Antibody Fv variants against the KH-like domain of Porphyromonas gingivalis GTPase Der

Target, the Der KH-like domain: TRIPTHKLNEVMLPIIEATPPPATKGKYIKIKYVMQLPTAVPSFAFFANLPQWVKEPYKRFLENQIRAHWDFCGTPINIFIREK

Starting Fv: VH: QVQLQESGPGLVKPSQTLSLTCSFSGFPYPIKFLSFGWIRQPSGKGLEWLAHITRDDDKHYNPSLKSRLTISKDTSKNQVSLKITSVTAADTAVYFCAHIRMSLDALVYWGQGTLVTVSS VL: DIQMTQSTSSLSASVGDRVTITCRASQSIDGDLNWYQQKPGKAVKLLIYYTGFLQPGVPSRFSGSGSGTDYTLTISSLQQEDFATYFCQQGEGIPFTFGQGTKLEIK

The two are predicted to dock like this:
Amino acid sequence: TRIPTHKLNEVMLPIIEATPPPATKGKYIKIKYVMQLPTAVPSFAFFANLPQWVKEPYKRFLENQIRAHWDFCGTPINIFIREK
Amino acid sequence: QVQLQESGPGLVKPSQTLSLTCSFSGFPYPIKFLSFGWIRQPSGKGLEWLAHITRDDDKHYNPSLKSRLTISKDTSKNQVSLKITSVTAADTAVYFCAHIRMSLDALVYWGQGTLVTVSS
Amino acid sequence: DIQMTQSTSSLSASVGDRVTITCRASQSIDGDLNWYQQKPGKAVKLLIYYTGFLQPGVPSRFSGSGSGTDYTLTISSLQQEDFATYFCQQGEGIPFTFGQGTKLEIK
């Protein structure tokens, strides 16, 4: 199932605002937008200013939020944090 | 639905302190988790960002107004406030409050604005 | 400070026209460019964030593009409700700054 980019951002950006990535070594991480990649395995790229500072627990949070809003029925989901 | 409403004095004399408040309704989260800012627009002119306060109570001010600005957030009253000291005619403008999504550095929801005139 | 310039202060157009509004930054803002619509007596409306992403509820006839210092807002088929003033704003650095605005008027 393919989620339109505008719908993905409409749902996810307020969630991220309410629970932002933890500051790491004083760095403020800003996620600008998200999109689903055109891959067989559902894959989502979140574009950020400091992608290397977004750690695995936060990626799991993002995955859990995606699963809470769209049904992937146990299918693996890939979360990528990319440089804006 | 999300609404922001500015409240201000309408008329202020030069050298006095201009005080503004912004009240909120319809946000899905308490304002302690949200960031807000103030923008002004002199008649027929462009928009000028004045200040914003983050969810973590960090405060940022436009350097052009130096130390004349004070922004605060009162979560118990569900309000954000701005004070501008030592006003002059140059401070005459419509004043807007807005919700800022800090990750985007964007002003997502705005109030309708309140006119403040600085006149003798 | 990063200065934002909208070289056209006023445009006249008819319903159905394609309209393009431009915005230039005094230095690269790396895509951190937002577009707003202002109508008299109404709250300012965010249209587009981060160059080209539509805010929820904004019609698909609005689009944005650009990079570096040069950005555009396009309305593909102008509607009666689109006559307003449009501002760009950079979010790359504090102070956040706005273009002077482009007023879109009925021809």
């Amino acid at each position: 199932t393919r989620i339109p980019t505008h719908k993905l951002n409409e749902v996810m950006l307020p969630i991220i605002e309410a629970t932002p990535p933890p500051a790491t070594k004083g760095k403020y991480i800003k996620i600008k937008y998200v999109m689903q990649l055109p891959t067989a395995v559902p894959s989502f790229a979140f574009f950020a200013n400091l992608p290397q500072w977004v750690k695995e627990p936060y990626k799991r949070f993002l995955e859990n939020q995606i699963r809470a809003h769209w049904d992937f029925c146990g299918t693996p989901i890939n979360i990528f944090i990319r440089e804006k | 639905q999300v609404q922001l409403q500015e409240s201000g004095p309408g008329l202020v004399k030069p050298s006095q302190t201009l005080s503004l408040t912004c009240s909120f309704s319809g946000f899905p989260y308490p304002i302690k988790f949200l960031s807000f800012g103030w923008i002004r627009q002199p008649s027929g002119k462009g928009l000028e960002w004045l200040a914003h306060i983050t969810r973590d109570d960090d405060k940022h001010y436009n350097p052009s107004l130096k130390s004349r600005l004070t922004i605060s957030k009162d979560t118990s009253k569900n309000q954000v406030s701005l004070k501008i000291t030592s006003v002059t005619a140059a401070d005459t403008a419509v004043y807007f409050c807005a919700h800022i999504r800090m990750s985007l550095d964007a002003l997502v929801y705005w109030g309708q604005g309140t006119l403040v005139t600085v006149s003798s | 400070d990063i200065q934002m310039t909208q070289s056209t202060s006023s445009l006249s157009a008819s319903v159905g026209d394609r309209v393009t509004i431009t915005c230039r930054a005094s230095q690269s803002i790396d895509g951190d460019l937002n577009w707003y619509q202002q109508k008299p007596g109404k709250a300012v409306k965010l249209l587009i964030y981060y160059t080209g992403f539509l805010q929820p509820g904004v019609p698909s006839r609005f689009s944005g593009s650009g990079s570096g210092t040069d950005y555009t807002l396009t309305i593909s088929s102008l509607q009666q409700e689109d006559f307003a003033t449009y501002f760009c704003q950079q979010g790359e650095g504090i102070p956040f700054t706005f273009g002077q605005g482009t007023k879109l008027e009925i021809k």

The site combined a helical face of the target (Glu10, Leu13, Pro14, Glu17, Ala18), strand residues Lys32 and Tyr33, and loop residues including Tyr28, Lys30, Ile31 and Lys84. Binding was never measured; all structures and outcomes were computed predictions. Residues were numbered sequentially along each chain, not by an antibody scheme. Each step modified the running best and was compared with it, and mutations were carried forward only where stated.

Step 1. Heavy-chain Asp58→Lys/Ser103→Gly replaced an aspartate without steady contact and a serine touching target Lys30, Ile31 and Lys32. Predicted binding was better, and both mutations were kept. Heavy-chain Lys58 and Asp56 gained hydrogen bonds to target Tyr28, while Gly103 retained only the backbone bond to target Lys32. Engaging the tyrosine plausibly helped, although neither mutation was tested alone.

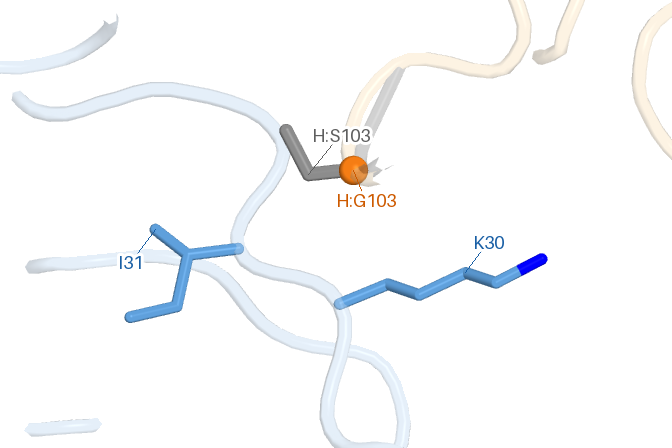
Heavy-chain Ser103→Gly, with the old side chain gray, the new residue orange, and target Lys30 and Ile31 blue. Dashes in these pictures mark polar contacts in a single prediction; the discussion ignores those that don't recur across predictions.

Step 2. Heavy-chain Lys32→Ser changed a CDR-H1 residue that had no steady target contact. The modelled hold was tighter, and the mutation was carried forward. Serine made no steady contact either, so the contacts left the gain unexplained.

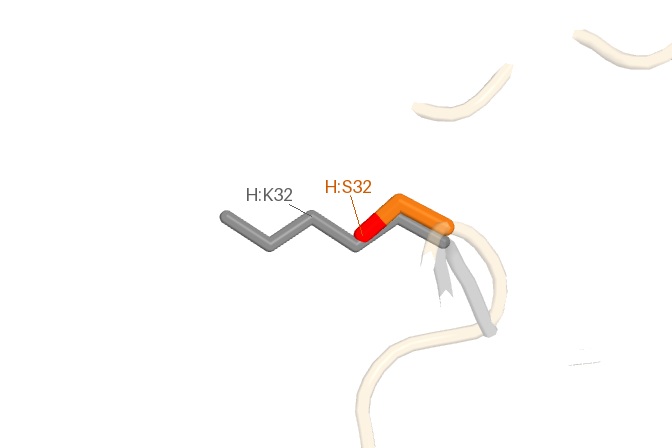
Heavy-chain Lys32→Ser, with no target residue near enough to be drawn.

Step 3. Heavy-chain Arg101→Tyr/Leu104→Gln altered CDR-H3, where arginine formed a salt bridge with target Glu17 and leucine lay against target Leu13 and Lys32. The pair was predicted to benefit binding and joined the running best. Tyr101 covered target Leu13, Pro14 and Glu17, and Gln104 hydrogen-bonded to the backbone of target Ile31 and Lys32. An amide suits exposed backbone, which may have helped offset the lost salt bridge.

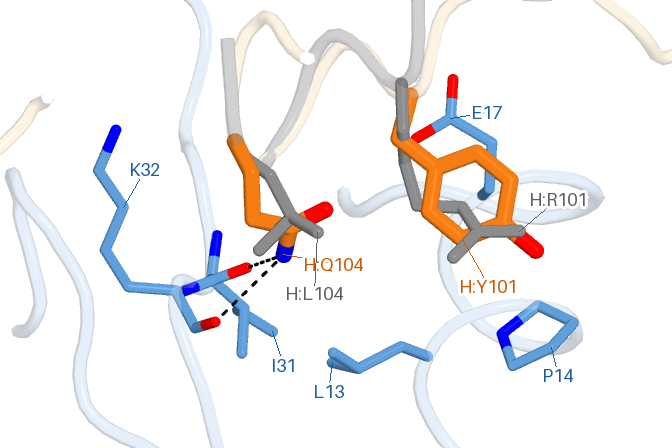
Heavy-chain Arg101→Tyr/Leu104→Gln with target Leu13, Pro14, Glu17, Ile31 and Lys32.

Step 4. Heavy-chain Met102→Glu/Gly103→Ser changed residues whose backbones both bonded to target Glu17, and respectively to target Lys30 and Lys32. Computed affinity declined. Glu102 lost the Lys30 bond and brought a negative charge close to target Glu17, while Ser103 leaned on target Lys30. Repulsion between the carboxylates was a likely contributor.

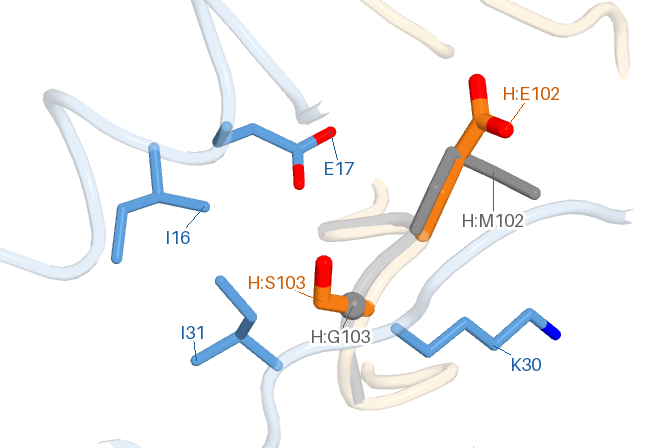
Heavy-chain Met102→Glu/Gly103→Ser with target Ile16, Glu17, Lys30 and Ile31.

Step 5. Heavy-chain Asp105→Gln replaced the salt-bridge partner of target Lys30. Predicted binding was greatly reduced. Glutamine still touched the lysine without pairing with its charge, and heavy-chain Met102 lost its backbone bond there. A longer, neutral side chain may have fitted this part of the loop poorly.

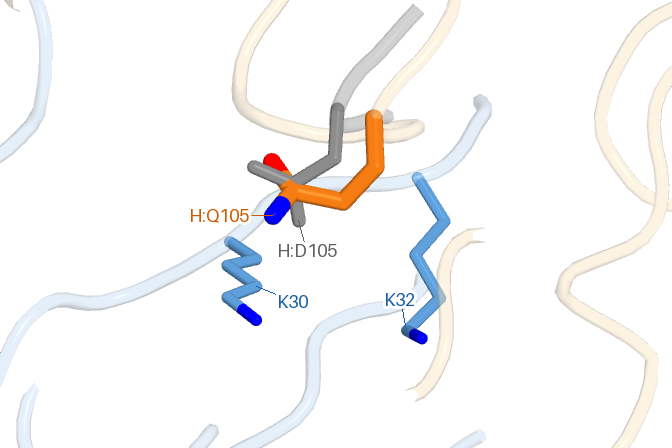
Heavy-chain Asp105→Gln with target Lys30 and Lys32.

Step 6. Heavy-chain Gly103→Pro/Asp105→Ala changed the same aspartate and the glycine bonded to target Glu17 and Lys32. This form was expected to grip far less tightly. It could not be placed reliably on the target. Proline lacks a backbone NH and restricts the chain, so it may have distorted CDR-H3, though its effect was not separated from alanine's.

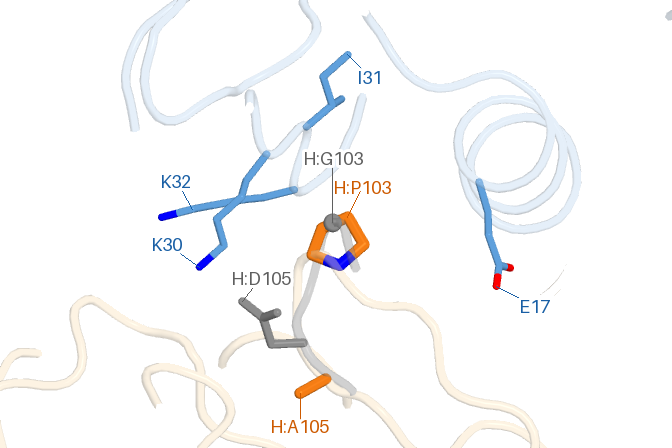
Heavy-chain Gly103→Pro/Asp105→Ala with target Glu17, Lys30, Ile31 and Lys32.

Step 7. Heavy-chain Phe33→Met/Ile100→His replaced two residues that grazed target Glu17, with the phenylalanine also brushing target Ala18. Modelled binding was far worse. No dependable binding geometry emerged. With so little direct contact, one or both original residues may have served to support the loops.

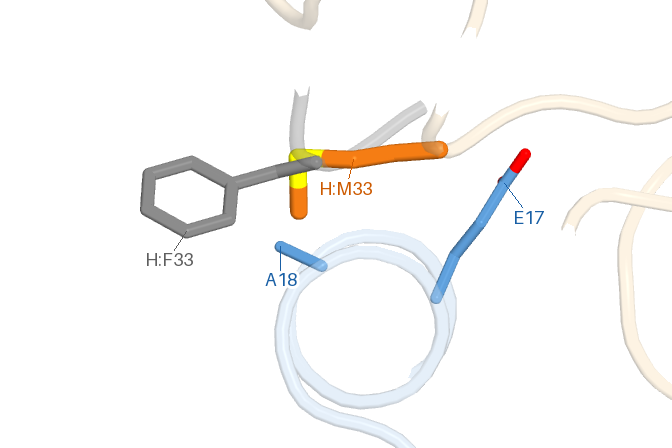
Heavy-chain Phe33→Met with target Glu17 and Ala18.

Step 8. Heavy-chain Phe33→Val/Met102→Leu changed that phenylalanine and the methionine whose backbone bonded to target Glu17 and Lys30. Predicted affinity held about steady. Val33 remained marginal, and Leu102 kept only the bond to target Glu17. Both positions apparently tolerated these hydrophobic substitutes, casting more suspicion on His100 in step 7.

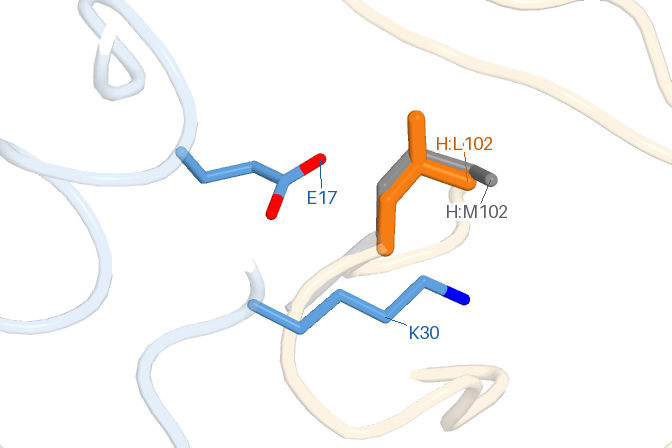
Heavy-chain Met102→Leu with target Glu17 and Lys30.

Step 9. Heavy-chain Gly103→Ser/Asp105→Gly replaced the glycine bonded to target Glu17 and Lys32 and the aspartate paired with target Lys30. Computed binding was essentially unchanged. Gly105 made no steady contact, while Ser103 rested against target Lys30. The salt bridge thus seemed dispensable in this combination, perhaps because serine or a flexible glycine compensated, and lost charge alone could not readily explain step 5.

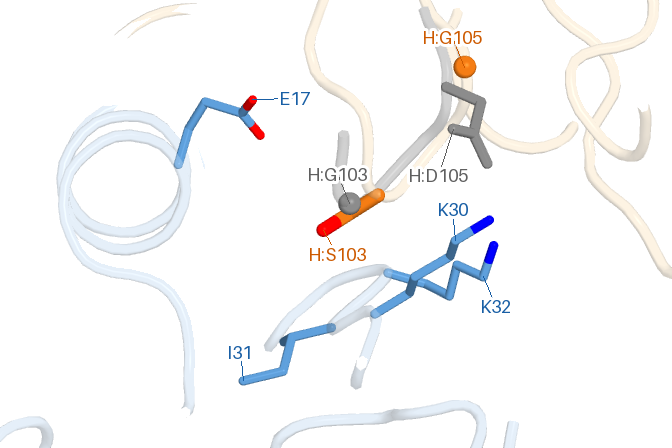
Heavy-chain Gly103→Ser/Asp105→Gly with target Glu17, Lys30, Ile31 and Lys32.

Step 10. Heavy-chain Met102→Thr changed a residue that met target Glu17 and Lys30 through its backbone. This form was predicted to grip much less tightly. Threonine gained a hydrogen bond and packing with Glu17 but lost the Lys30 bond. Leucine had lost that bond harmlessly, so the contacts did not explain the drop; branching next to the backbone may have strained the loop.

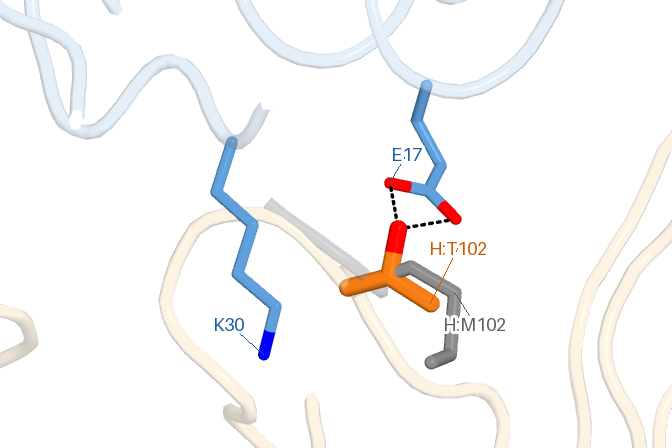
Heavy-chain Met102→Thr with target Glu17 and Lys30.

Step 11. Light-chain Tyr49→Ala/Phe53→Tyr altered a framework ring lying on target Leu13 and a CDR-L2 ring against target Tyr33. Expected binding was far worse. Tyr53 added a hydrogen bond to target Tyr33, but Ala49 lost contact, and several heavy-chain contacts rearranged. Uncovering the hydrophobic Leu13 probably cost more than the new bond returned.

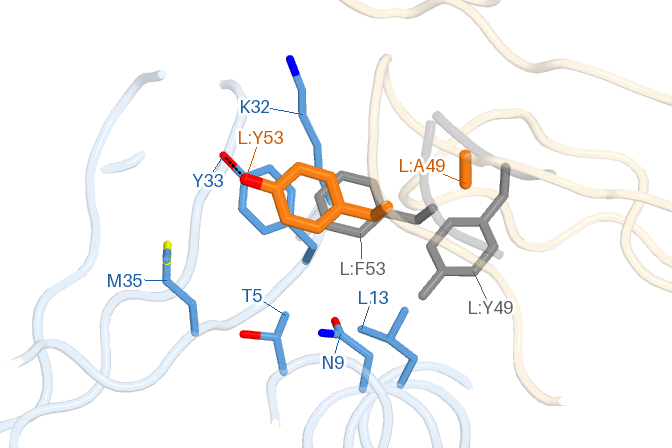
Light-chain Tyr49→Ala/Phe53→Tyr with target residues including Thr5, Leu13 and Tyr33.

Step 12. Heavy-chain Gly103→Ser/light-chain Pro56→Ser replaced the glycine bonded to target Glu17 and Lys32 and a proline touching target Glu10. The modelled hold was neither appreciably tighter nor looser. Ser103 traded the Glu17 bond for contact with target Lys30, and Ser56 hydrogen-bonded to target Glu10. Serine was apparently small enough for both sites.

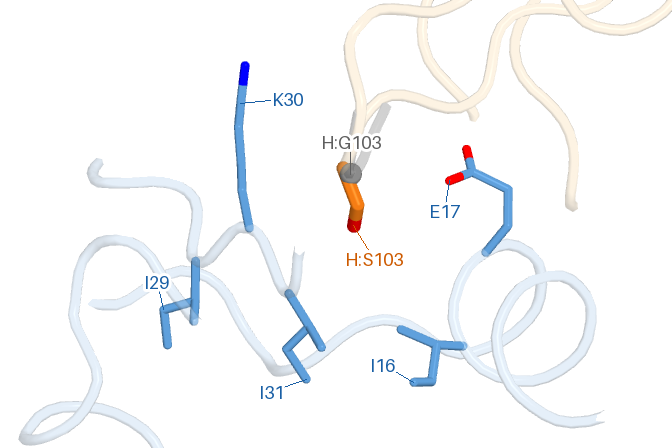
Heavy-chain Gly103→Ser with target residues including Glu17, Lys30 and Ile31.

Step 13. Heavy-chain Lys58→His changed the CDR-H2 residue lying along target Tyr28. The mutation was predicted to be roughly neutral. Histidine both touched and hydrogen-bonded to the tyrosine, suggesting that reaching it mattered more than carrying a full positive charge.

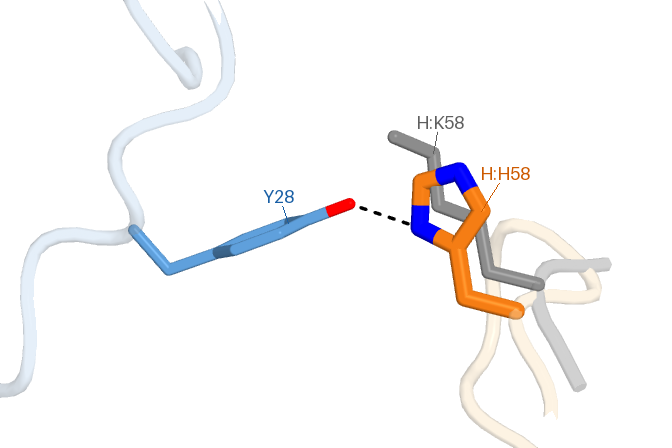
Heavy-chain Lys58→His with target Tyr28.

Step 14. Heavy-chain Ser35→Ala/Tyr101→Val replaced a serine at the fringe of target Glu17 and the tyrosine spanning target Leu13, Pro14 and Glu17. Computed affinity declined sharply. The complex was too uncertain to assign contacts. Valine may have been too short to cover the helix, although losing the serine hydroxyl could also have mattered.

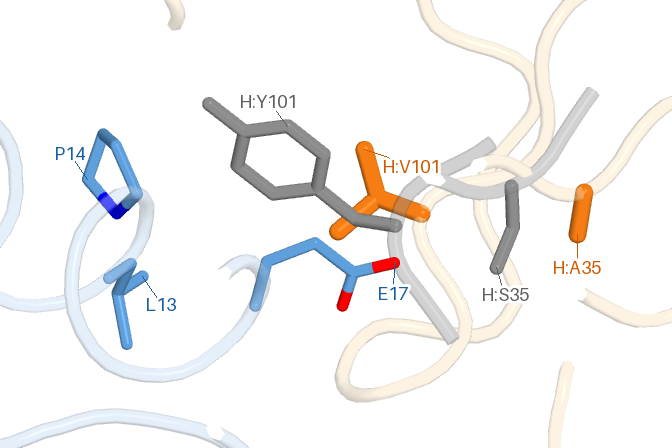
Heavy-chain Ser35→Ala/Tyr101→Val with target Leu13, Pro14 and Glu17.

Step 15. Heavy-chain Tyr101→Arg/light-chain Ile94→Leu changed the same helix-covering tyrosine and a CDR-L3 residue without steady contact. Predicted binding improved, and both mutations were kept. Arg101 restored the salt bridge to target Glu17 and lay against target Pro14. Heavy-chain Leu34 and His99 re-engaged Glu17, Met102 lost its backbone bonds, and light-chain Leu94 stayed off the target. Charge pairing was the likelier cause, which also suggested that heavy-chain Gln104 had driven step 3, though neither was isolated.

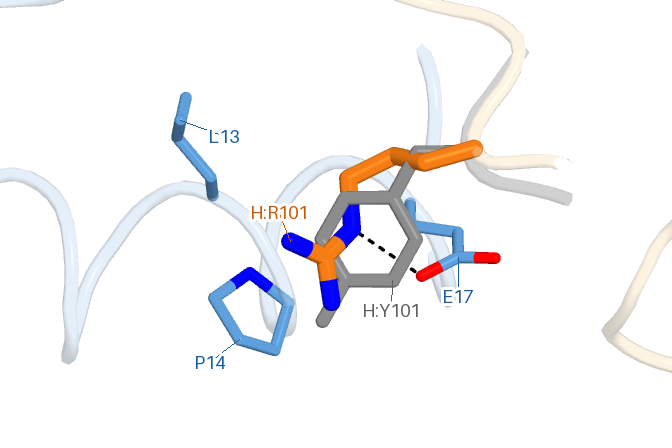
Heavy-chain Tyr101→Arg with target Leu13, Pro14 and Glu17.

Step 16. Heavy-chain Met102→Glu/Gly103→Thr replaced a methionine now only skimming target Lys30 and a glycine bonded to target Lys32. This form was expected to grip far less tightly. Its position on the target was unresolved. An acid near target Glu17, a branched residue crowding the loop, or both could have been responsible.

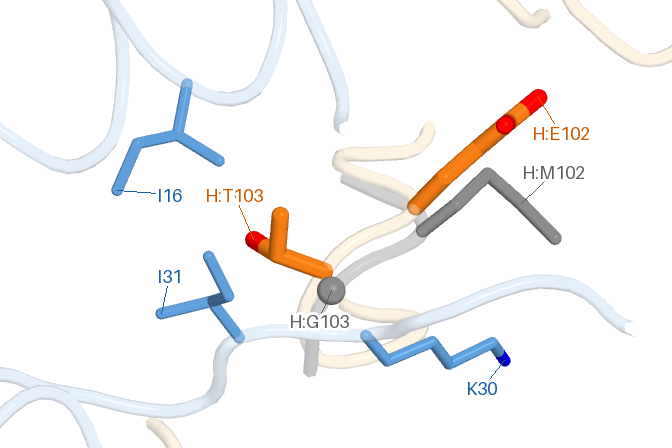
Heavy-chain Met102→Glu/Gly103→Thr with target Ile16, Lys30 and Ile31.

Step 17. Heavy-chain Tyr29→Glu/light-chain Tyr50→Val replaced rings resting, respectively, on target Ala18 and on target Lys32 and Tyr33. Modelled binding was far worse. Glu29 still touched Ala18, whereas Val50 reached only Tyr33. Lost packing along the lysine and a charge beside the nonpolar alanine were both plausible costs.

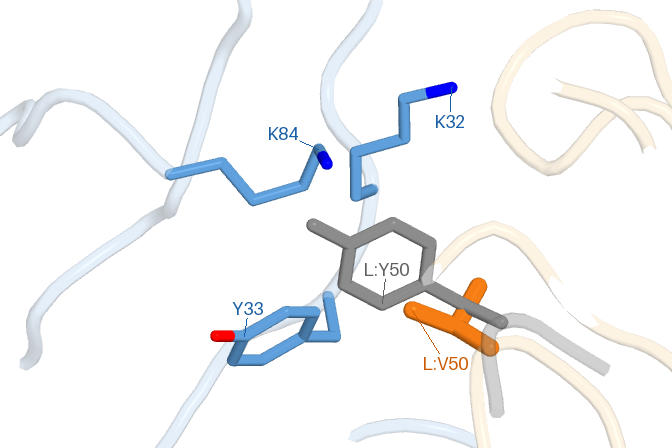
Light-chain Tyr50→Val with target Lys32, Tyr33 and Lys84.

The step 15 variant was the best overall, with a confidently modelled interface and far better predicted binding than the start. It carried heavy-chain Lys32→Ser/Asp58→Lys/Ser103→Gly/Leu104→Gln and light-chain Ile94→Leu.

Final Fv: VH: QVQLQESGPGLVKPSQTLSLTCSFSGFPYPISFLSFGWIRQPSGKGLEWLAHITRDDKKHYNPSLKSRLTISKDTSKNQVSLKITSVTAADTAVYFCAHIRMGQDALVYWGQGTLVTVSS VL: DIQMTQSTSSLSASVGDRVTITCRASQSIDGDLNWYQQKPGKAVKLLIYYTGFLQPGVPSRFSGSGSGTDYTLTISSLQQEDFATYFCQQGEGLPFTFGQGTKLEIK

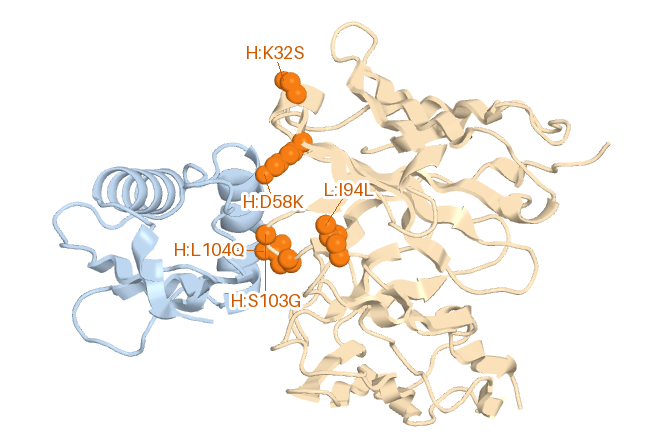
The final complex, with the target pale blue, the binder pale orange and side chains that differ from the start as orange spheres.

In the heavy chain, the predictions favored a long, positive Arg101 beside His99 to meet target Glu17, an amide at 104 for the backbone of target Ile31 and Lys32, and lysine or histidine at 58 against target Tyr28. They also favored methionine or leucine at 102 and a small glycine or serine at 103. Aspartate at 105 suited target Lys30, although glycine was tolerated alongside Ser103. In the light chain, the favored design laid aromatic Tyr49, Tyr50 and Phe53 over target Leu13, Lys32 and Tyr33. Its acidic Asp30, Asp32 and Glu92, which were never varied, paired with target Lys84, and Asp32 also with target Lys32.

The predictions most clearly disfavored heavy-chain Thr102 and Gln105, each tested alone. Paired mutations argued less directly against heavy-chain Glu29, His100, Val101, Glu102 and proline or threonine at 103, and against shrinking light-chain Tyr49 or Tyr50. Overall, they favored matched charges, broad aromatic packing and an uncrowded CDR-H3 backbone over an extra hydrogen bond gained at their expense.